# Side-chain swaps in a nanobody against UmuD

The target was the error-prone repair protein UmuD from Microvirgula.

Target sequence: MPDAPRVAIPLAGVSVRAGLPSPAADFESEQLDLNDYLLRDAPSTIMYRVKGLSMIGCGIDEGDLLVIDRKLEAGHNDIVLAEIPGEGATVKRLYRKGGRVALLPENPDFEPMEFCGEQELLLVGVVTGCIKKFR

Starting nanobody, numbered sequentially rather than by an antibody scheme: QVQLVESGGGLVQAGGSLRLSCAASGFNYKIDIMYWYRQAPGKEREWVAAIDSDEDDARYADSVKGRFTISRDNAKNTVYLQMNSLKPEDTAVYYCNVFVMAEGRPPRFYWGQGTQVTVSA

Backbone model:
């Protein structure tokens, strides 16, 4: 498979304000390719569409598209995609400190889940980006 | 017996500031994470900010970034929320919440009773 083509998109070089005229030069100073920006390592990356509300406190809403890196080592306070036996895939904040491992929601309607070591917890990967489409 | 007591709420005009405090007492263990949540009338309780014990690692809801600052004093087991540039949309009951991961005990959240913040137009 050939590599995906790069699509350079202007990155605004000055403040862009809603409701105000922007100078024509706002879009000339820098270029950005979304794949280069979003993906640490494309072969290790998958996408996951968010189901449920447990992470709304950190701006991850149902229907958002997450960028998941399957090869990054997950650390304390990373947002992770995990597979829970009997419950399926879930997105949570990882607590990994003092020899203890838990998945913490960012929503008061949900409770933490503790695991006895990482062997009980199947981490699919680390969430490195979140994409929201409004249109 | 553990207790969380919020204070510092009140009535303020838009553009003003308030500082909330939550004193945690009765904890024989280190409090790992301290949080502020809020609940406006007729709405679900929503997360506002969080701060870890071991690092100055504060996180904020998008709606309050740049306006609110969370901090904590571990010697007093107290968390603070400095709220600047207040808007009528910030009107809510503000709740203190803490997470404890104590040895030999399951992980647990504890909640305070809340303090009312009212921002008039």
């Amino acid at each position: 498979m050939p590599d995906a083509p790069r699509v350079a998109i202007p990155l605004a070089g000055v403040s862009v304000r809603a409701g105000l005229p922007s100078p024509a030069a706002d879009f000339e100073s820098e270029q950005l390719d979304l794949n280069d920006y979003l993906l640490r390592d494309a072969p290790s990356t998958i996408m996951y569409r968010v189901k449920g509300l447990s992470m709304i406190g950190c701006g991850i809403d149902e229907g958002d598209l997450l960028v998941i890196d399957r090869k990054l080592e997950a650390g304390h306070n990373d947002i992770v995609l995990a597979e829970i036996p009997g419950e399926g895939a879930t997105v949570k904040r990882l607590y990994r400190k003092g020899g203890r491992v838990a998945l913490l929601p960012e929503n008061p309607d949900f409770e933490p889940m503790e695991f006895c070591g990482e062997q009980e917890l199947l981490l699919v990967g680390v969430v490195t980006g979140c994409i929201k489409k409004f249109r | 017996q553990v207790q969380l007591v919020e204070s510092g709420g009140g009535l303020v005009q838009a553009g003003g500031s308030l500082r909330l405090s939550c004193a945690a007492s009765g904890f024989n263990y280190k409090i790992d994470i301290m949080y502020w949540y809020r609940q406006a009338p007729g709405k679900e309780r929503e997360w506002v900010a969080a701060i870890d014990s071991d690092e100055d690692d504060a996180r904020y809801a998008d709606s309050v970034k740049g306006r609110f600052t969370i901090s904590r004093d571990n010697a007093k087991n107290t968390v603070y929320l400095q709220m600047n540039s207040l808007k009528p949309e910030d009107t809510a009951v503000y709740y203190c919440n803490v997470f404890v991961m104590a040895e030999g005990r399951p992980p647990r959240f504890y909640w305070g009773q809340g303090t009312q913040v009212t921002v008039s137009a």

All structures and binding outcomes here are computed predictions, and none comes from an experiment.

## Asp52→Ser / Met101→Phe

The first candidate, Asp52→Ser / Met101→Phe, gave a large predicted loss against the starting design. The nanobody's Asp52 (CDR2) had hydrogen-bonded to the target's Asn77, while its Met101 (CDR3) lay against target Tyr95 and Arg100. Serine may have been too short, or the phenyl ring too rigid, but no reliable complex emerged to tell them apart.

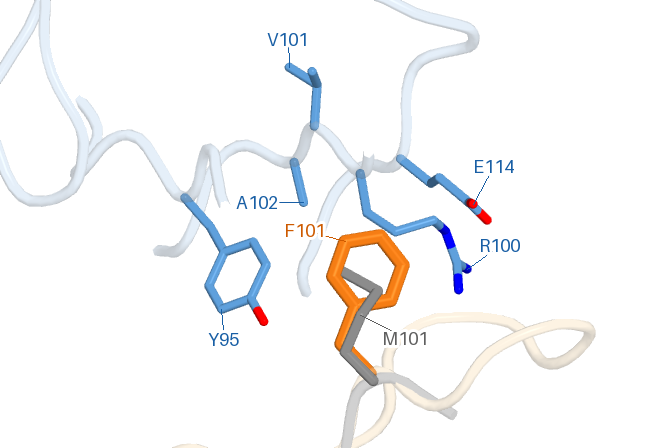
Met101→Phe near target Tyr95, Arg100 and Glu114, with the old side chain gray, the new one orange and target residues blue. The close-ups each come from a single predicted structure, whose polar contacts are dashed; only those that persist from model to model count as bonds in the text.

## Phe99→Ala / Glu103→Tyr

A large predicted loss followed Phe99→Ala / Glu103→Tyr, both in CDR3. Phe99 had rested on the target's Tyr95, Leu104 and Pro112, whereas Glu103 only grazed target Arg100. The candidate could not be placed with confidence, plausibly because a methyl group cannot cover that hydrophobic patch.

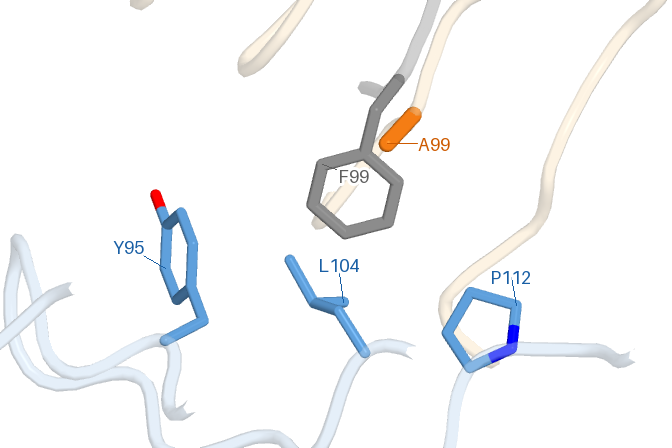
Phe99→Ala beside target Tyr95, Leu104 and Pro112.

## Asp52→Ser / Arg59→Ser

Asp52→Ser / Arg59→Ser produced a predicted loss. Arg59 (CDR2) had formed a salt bridge with target Glu106 and leaned on target Arg93 despite their like charges. Serine would relieve that repulsion but give up the bridge, while the other swap endangered the bond to target Asn77. The resulting pose was uncertain.

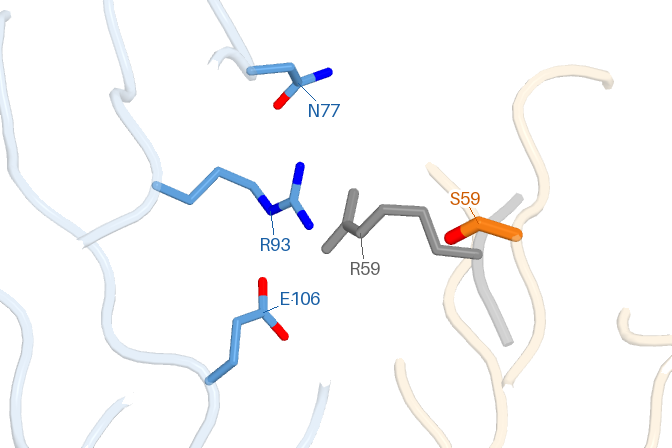
Arg59→Ser with target Asn77, Arg93 and Glu106.

## Met101→Glu / Pro107→Lys

With Met101→Glu / Pro107→Lys, the predicted loss was large. In CDR3, Met101 had packed against target Tyr95 and Arg100, and Pro107 against target Pro112 and Glu114. The new charges looked complementary to Arg100 and Glu114, yet no dependable pose appeared. Stripping water from charged groups may have cost more than pairing them returned.

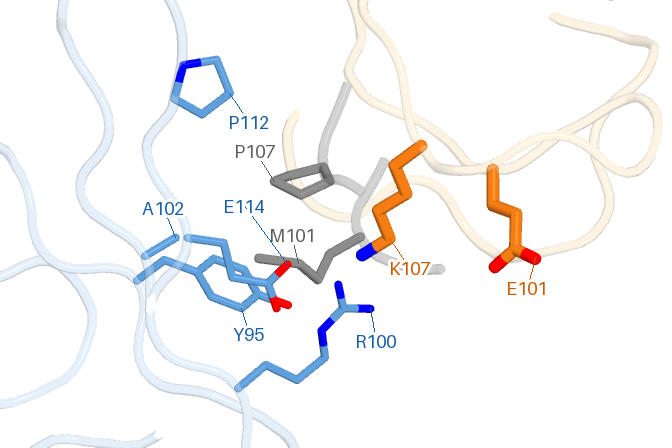
Met101→Glu / Pro107→Lys laid onto the earlier pose, near target Tyr95, Arg100, Pro112 and Glu114.

## Asp32→Asn / Pro107→Ala

Asp32→Asn / Pro107→Ala brought a predicted gain and became the working design. Asn32 (CDR1) kept the aspartate's hydrogen bond and packing with target Tyr95, without the charge. Ala107 stayed against target Glu114 but left Pro112.

Elsewhere, the nanobody's Ile33 met target Tyr95 and its Met101 reached Glu114. Its Asp52, now hydrogen-bonded to target His76, gained a salt bridge with Lys97. Backbone hydrogen bonds from nanobody Ala102 and Arg105 to target Arg100 disappeared. Removing the proline may have let the loop resettle, though neither swap was tested alone.

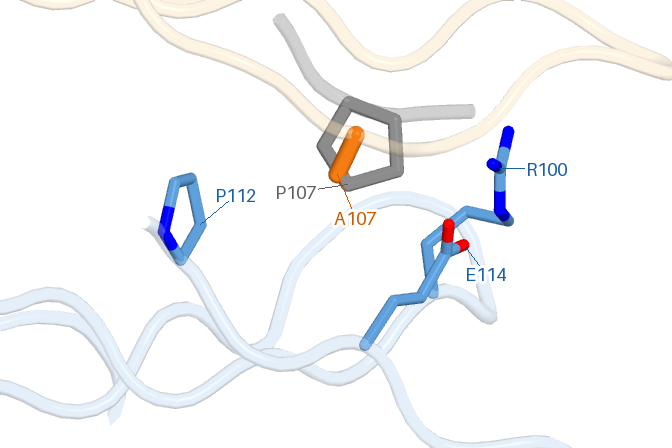
Pro107→Ala with target Arg100, Pro112 and Glu114.

## Ile33→Leu / Asp52→Ala

Against the new working design, Ile33→Leu / Asp52→Ala showed a large predicted loss. Leucine changed the branching of a CDR1 side chain that touched target Tyr95. Alanine could offer neither the hydrogen bond to target His76 nor the bridge to Lys97, a likely reason that no convincing complex formed.

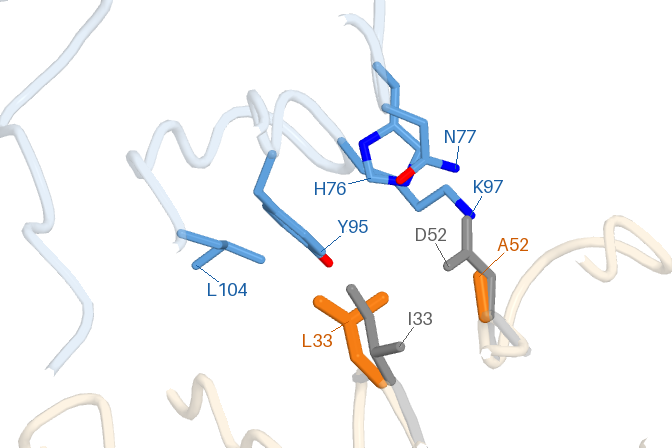
Ile33→Leu / Asp52→Ala laid onto the earlier pose, near target His76, Tyr95 and Lys97.

## Phe99→Asn / Ala102→Leu

Phe99→Asn / Ala102→Leu came out as a large predicted loss, with no trustworthy pose. The nanobody's Ala102 (CDR3) had merely brushed target Arg100. The likelier cause was trading Phe99 for a small polar amide, poorly suited to target Tyr95, Leu104 and Pro112.

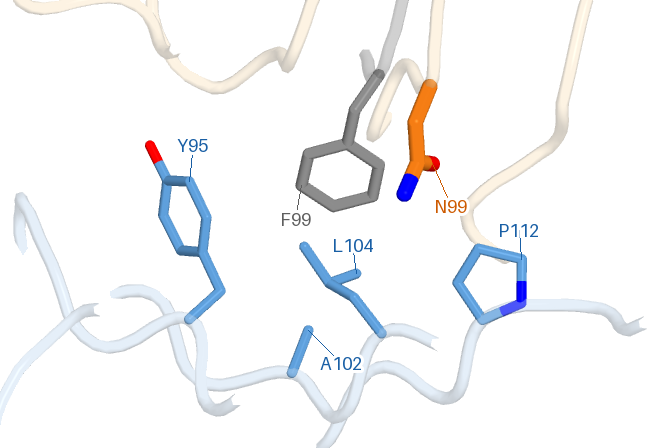
Phe99→Asn facing target Tyr95, Leu104 and Pro112.

## Asp52→Ser / Pro106→Tyr

For Asp52→Ser / Pro106→Tyr, the result was a large predicted loss. Serine removed the carboxylate that had engaged target His76 and Lys97. Pro106 (CDR3) had hardly met target Glu114, though its ring may have shaped the loop. The binding arrangement was left unresolved.

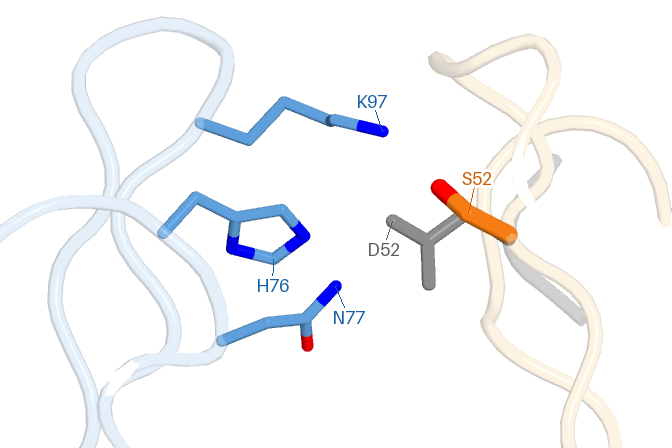
Asp52→Ser laid onto the earlier pose, with target His76, Asn77 and Lys97.

## Ala107→Ser / Arg108→Tyr

A predicted loss accompanied Ala107→Ser / Arg108→Tyr in CDR3. Ser107 hydrogen-bonded to target Glu114, where alanine had simply packed. Arg108 had skimmed target Glu111 and Pro112, and tyrosine skimmed only Pro112. The new bond may not have repaid the displaced water, or the positive charge near Glu111 may have mattered.

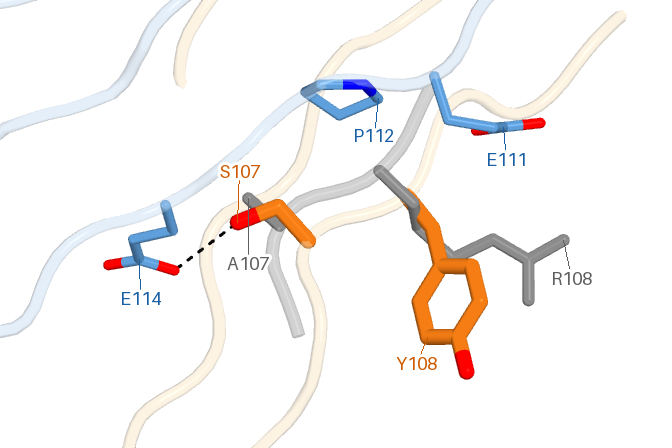
Ala107→Ser / Arg108→Tyr beside target Glu111, Pro112 and Glu114.

## Asp52→Asn / Ala107→Tyr

Asp52→Asn / Ala107→Tyr led to a large predicted loss. Asparagine kept the aspartate's size but could not form its salt bridge with target Lys97. Tyrosine put a bulky ring where a methyl group had fitted against target Glu114. Either could explain why the placement became unreliable.

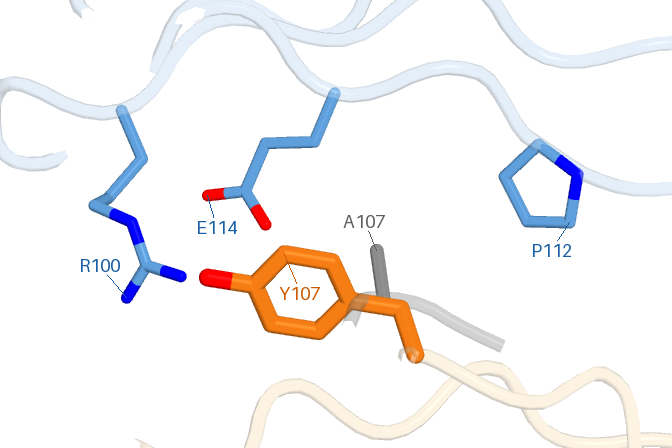
Ala107→Tyr laid onto the earlier pose, near target Arg100, Pro112 and Glu114.

## Met101→Phe / Arg105→Gly

Met101→Phe / Arg105→Gly yielded a predicted gain, and both swaps entered the working design. Phe101 kept methionine's contacts with target Tyr95, Arg100 and Glu114 and extended to target Ala102, suggesting that a flat ring covered this surface more fully. Gly105 (CDR3), like the arginine, only grazed target Glu114, but may have freed the loop. Phe101 had also appeared in the first candidate, so that loss probably reflected Ser52 or the earlier loop context.

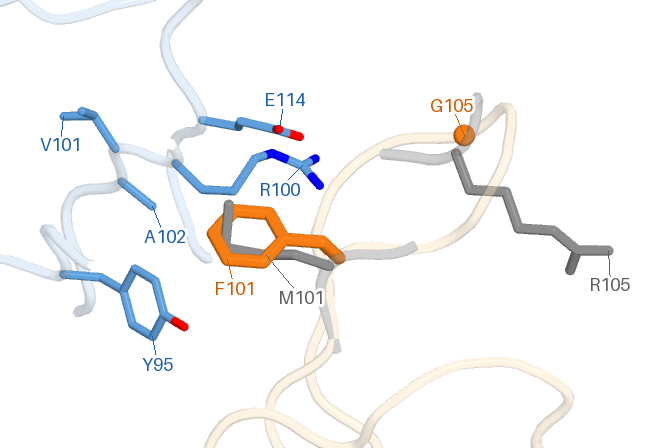
Met101→Phe / Arg105→Gly with target Tyr95, Arg100, Ala102 and Glu114.

## Gly105→Ser / Phe109→Met

Gly105→Ser / Phe109→Met registered a large predicted loss and no credible pose. Phe109 (CDR3) had lain against target Pro105 and Pro112. Aromatic faces pack well on proline rings, which flexible methionine may have failed to reproduce. Serine could also have restricted the loop at nanobody position 105.

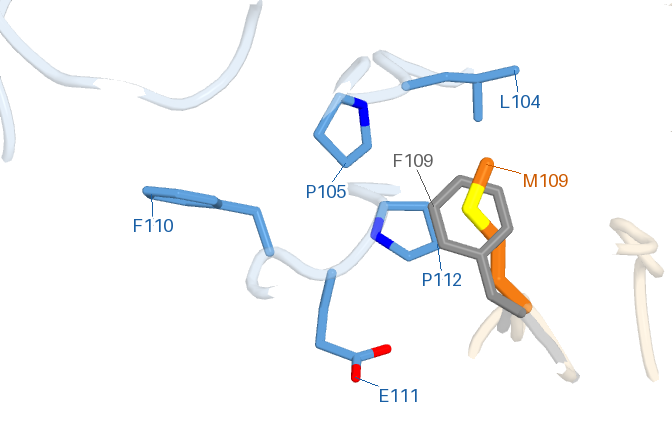
Phe109→Met beside target Leu104, Pro105 and Pro112.

## Asp52→Leu / Phe101→Ile

The predicted loss from Asp52→Leu / Phe101→Ile was large. Leucine could not replace Asp52's hydrogen bond to target His76, its remaining contact in the working design. Branched isoleucine probably covered less of target Tyr95, Arg100, Ala102 and Glu114 than the ring had. No firm pose confirmed either explanation.

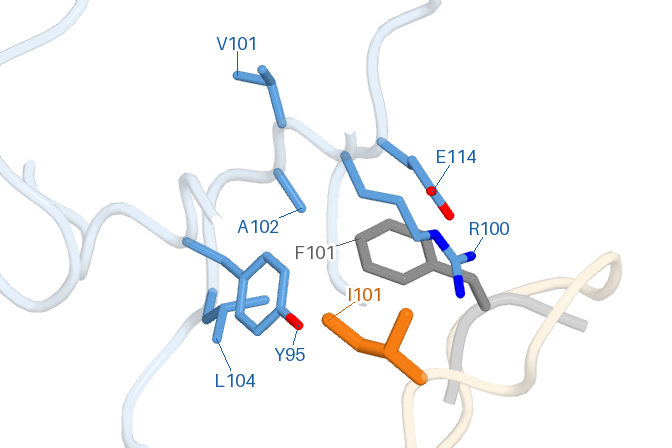
Phe101→Ile near target Tyr95, Arg100, Ala102 and Glu114.

## Asn32→Asp / Arg108→Lys

Asn32→Asp / Arg108→Lys resulted in a predicted loss. Asp32 retained the hydrogen bond and packing with target Tyr95, while Lys108 gave up arginine's faint contacts with target Glu111 and Pro112. The nanobody's Phe101 even added a backbone hydrogen bond to target Arg100 and packing on Val101. These contacts did not readily explain the outcome.

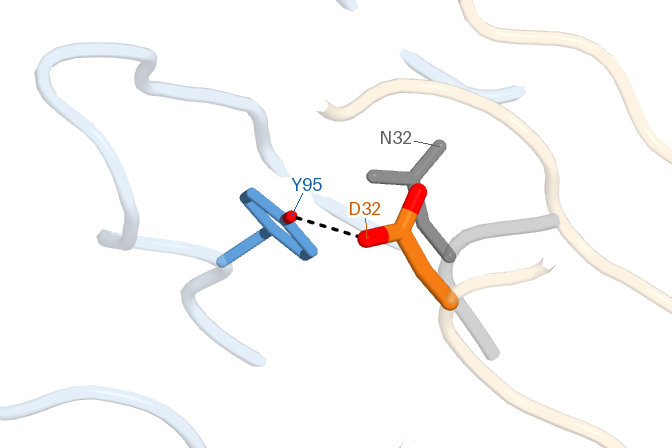
Asn32→Asp next to target Tyr95.

## Asp52→Gln / Arg108→Gly

Asp52→Gln / Arg108→Gly ended in a large predicted loss, with the pose in doubt. Glutamine could in principle still hydrogen-bond to target His76, but brought no negative charge to the area around Lys97. Glycine removed a side chain lying near target Glu111 and Pro112 and may have loosened CDR3.

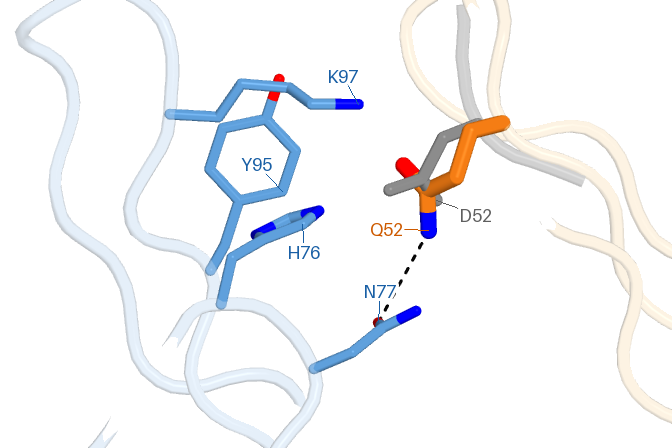
Asp52→Gln with target His76, Asn77 and Lys97.

## Asp52→Glu / Glu103→Pro

Asp52→Glu / Glu103→Pro delivered a predicted gain and was carried forward. Where Asp52 had bonded only to target His76, Glu52 hydrogen-bonded to His76 and Asn77, packed against His76 and formed a salt bridge with Lys97. The extra methylene apparently brought the charge within reach of the whole cluster. Neither glutamate nor proline at nanobody position 103 held a lasting target contact, though proline may have contributed by stiffening CDR3.

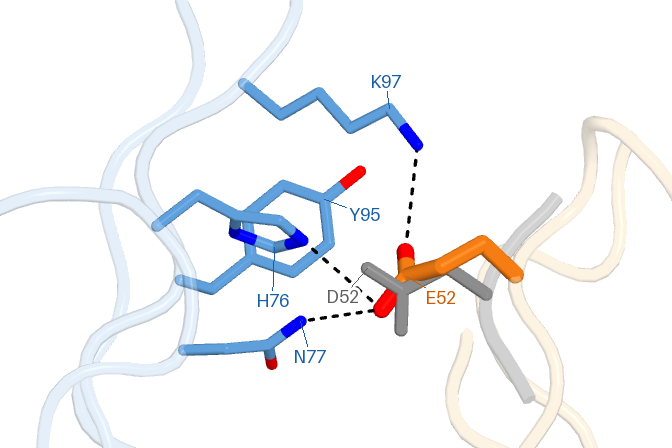
Asp52→Glu among target His76, Asn77 and Lys97.

## The resulting design

The best design overall carried Asp32→Asn / Asp52→Glu / Met101→Phe / Glu103→Pro / Arg105→Gly / Pro107→Ala. It showed a large predicted gain over the start, with a confidently modelled interface.

Final sequence: QVQLVESGGGLVQAGGSLRLSCAASGFNYKINIMYWYRQAPGKEREWVAAIESDEDDARYADSVKGRFTISRDNAKNTVYLQMNSLKPEDTAVYYCNVFVFAPGGPARFYWGQGTQVTVSA

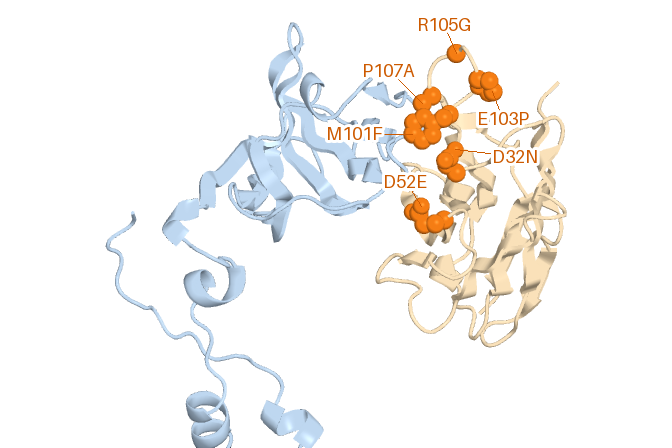
The final complex, with the target pale blue, the nanobody pale orange and side chains that differ from the start as orange spheres.

## What the target wants from a binder

Swaps came in pairs, so single-position preferences remain inferences. The predictions favored aromatic rings on the target's exposed strands and neighboring prolines: nanobody Phe99 on Tyr95, Leu104 and Pro112, Phe101 on Tyr95, Arg100, Ala102 and Glu114, and Phe109 on Pro105 and Pro112. They also favored an acid at nanobody position 52, with glutamate best reaching target His76, Asn77 and Lys97.

Around these, the favored design placed Asn32 and Ile33 against target Tyr95, a small Ala107 against Glu114, and Arg59 against Asn77 and Arg93. Its unaltered framework contributed too, with Arg45 and Trp111 on target Pro108, Glu44 on Ile56, and a backbone hydrogen bond from Trp47 to Gly57.

The predictions argued against neutral residues at nanobody position 52, replacing any of those phenylalanines, bulky, charged or polar side chains at 107, and replacing Arg108. Every candidate containing such a swap showed a predicted loss, even when it added a hydrogen bond.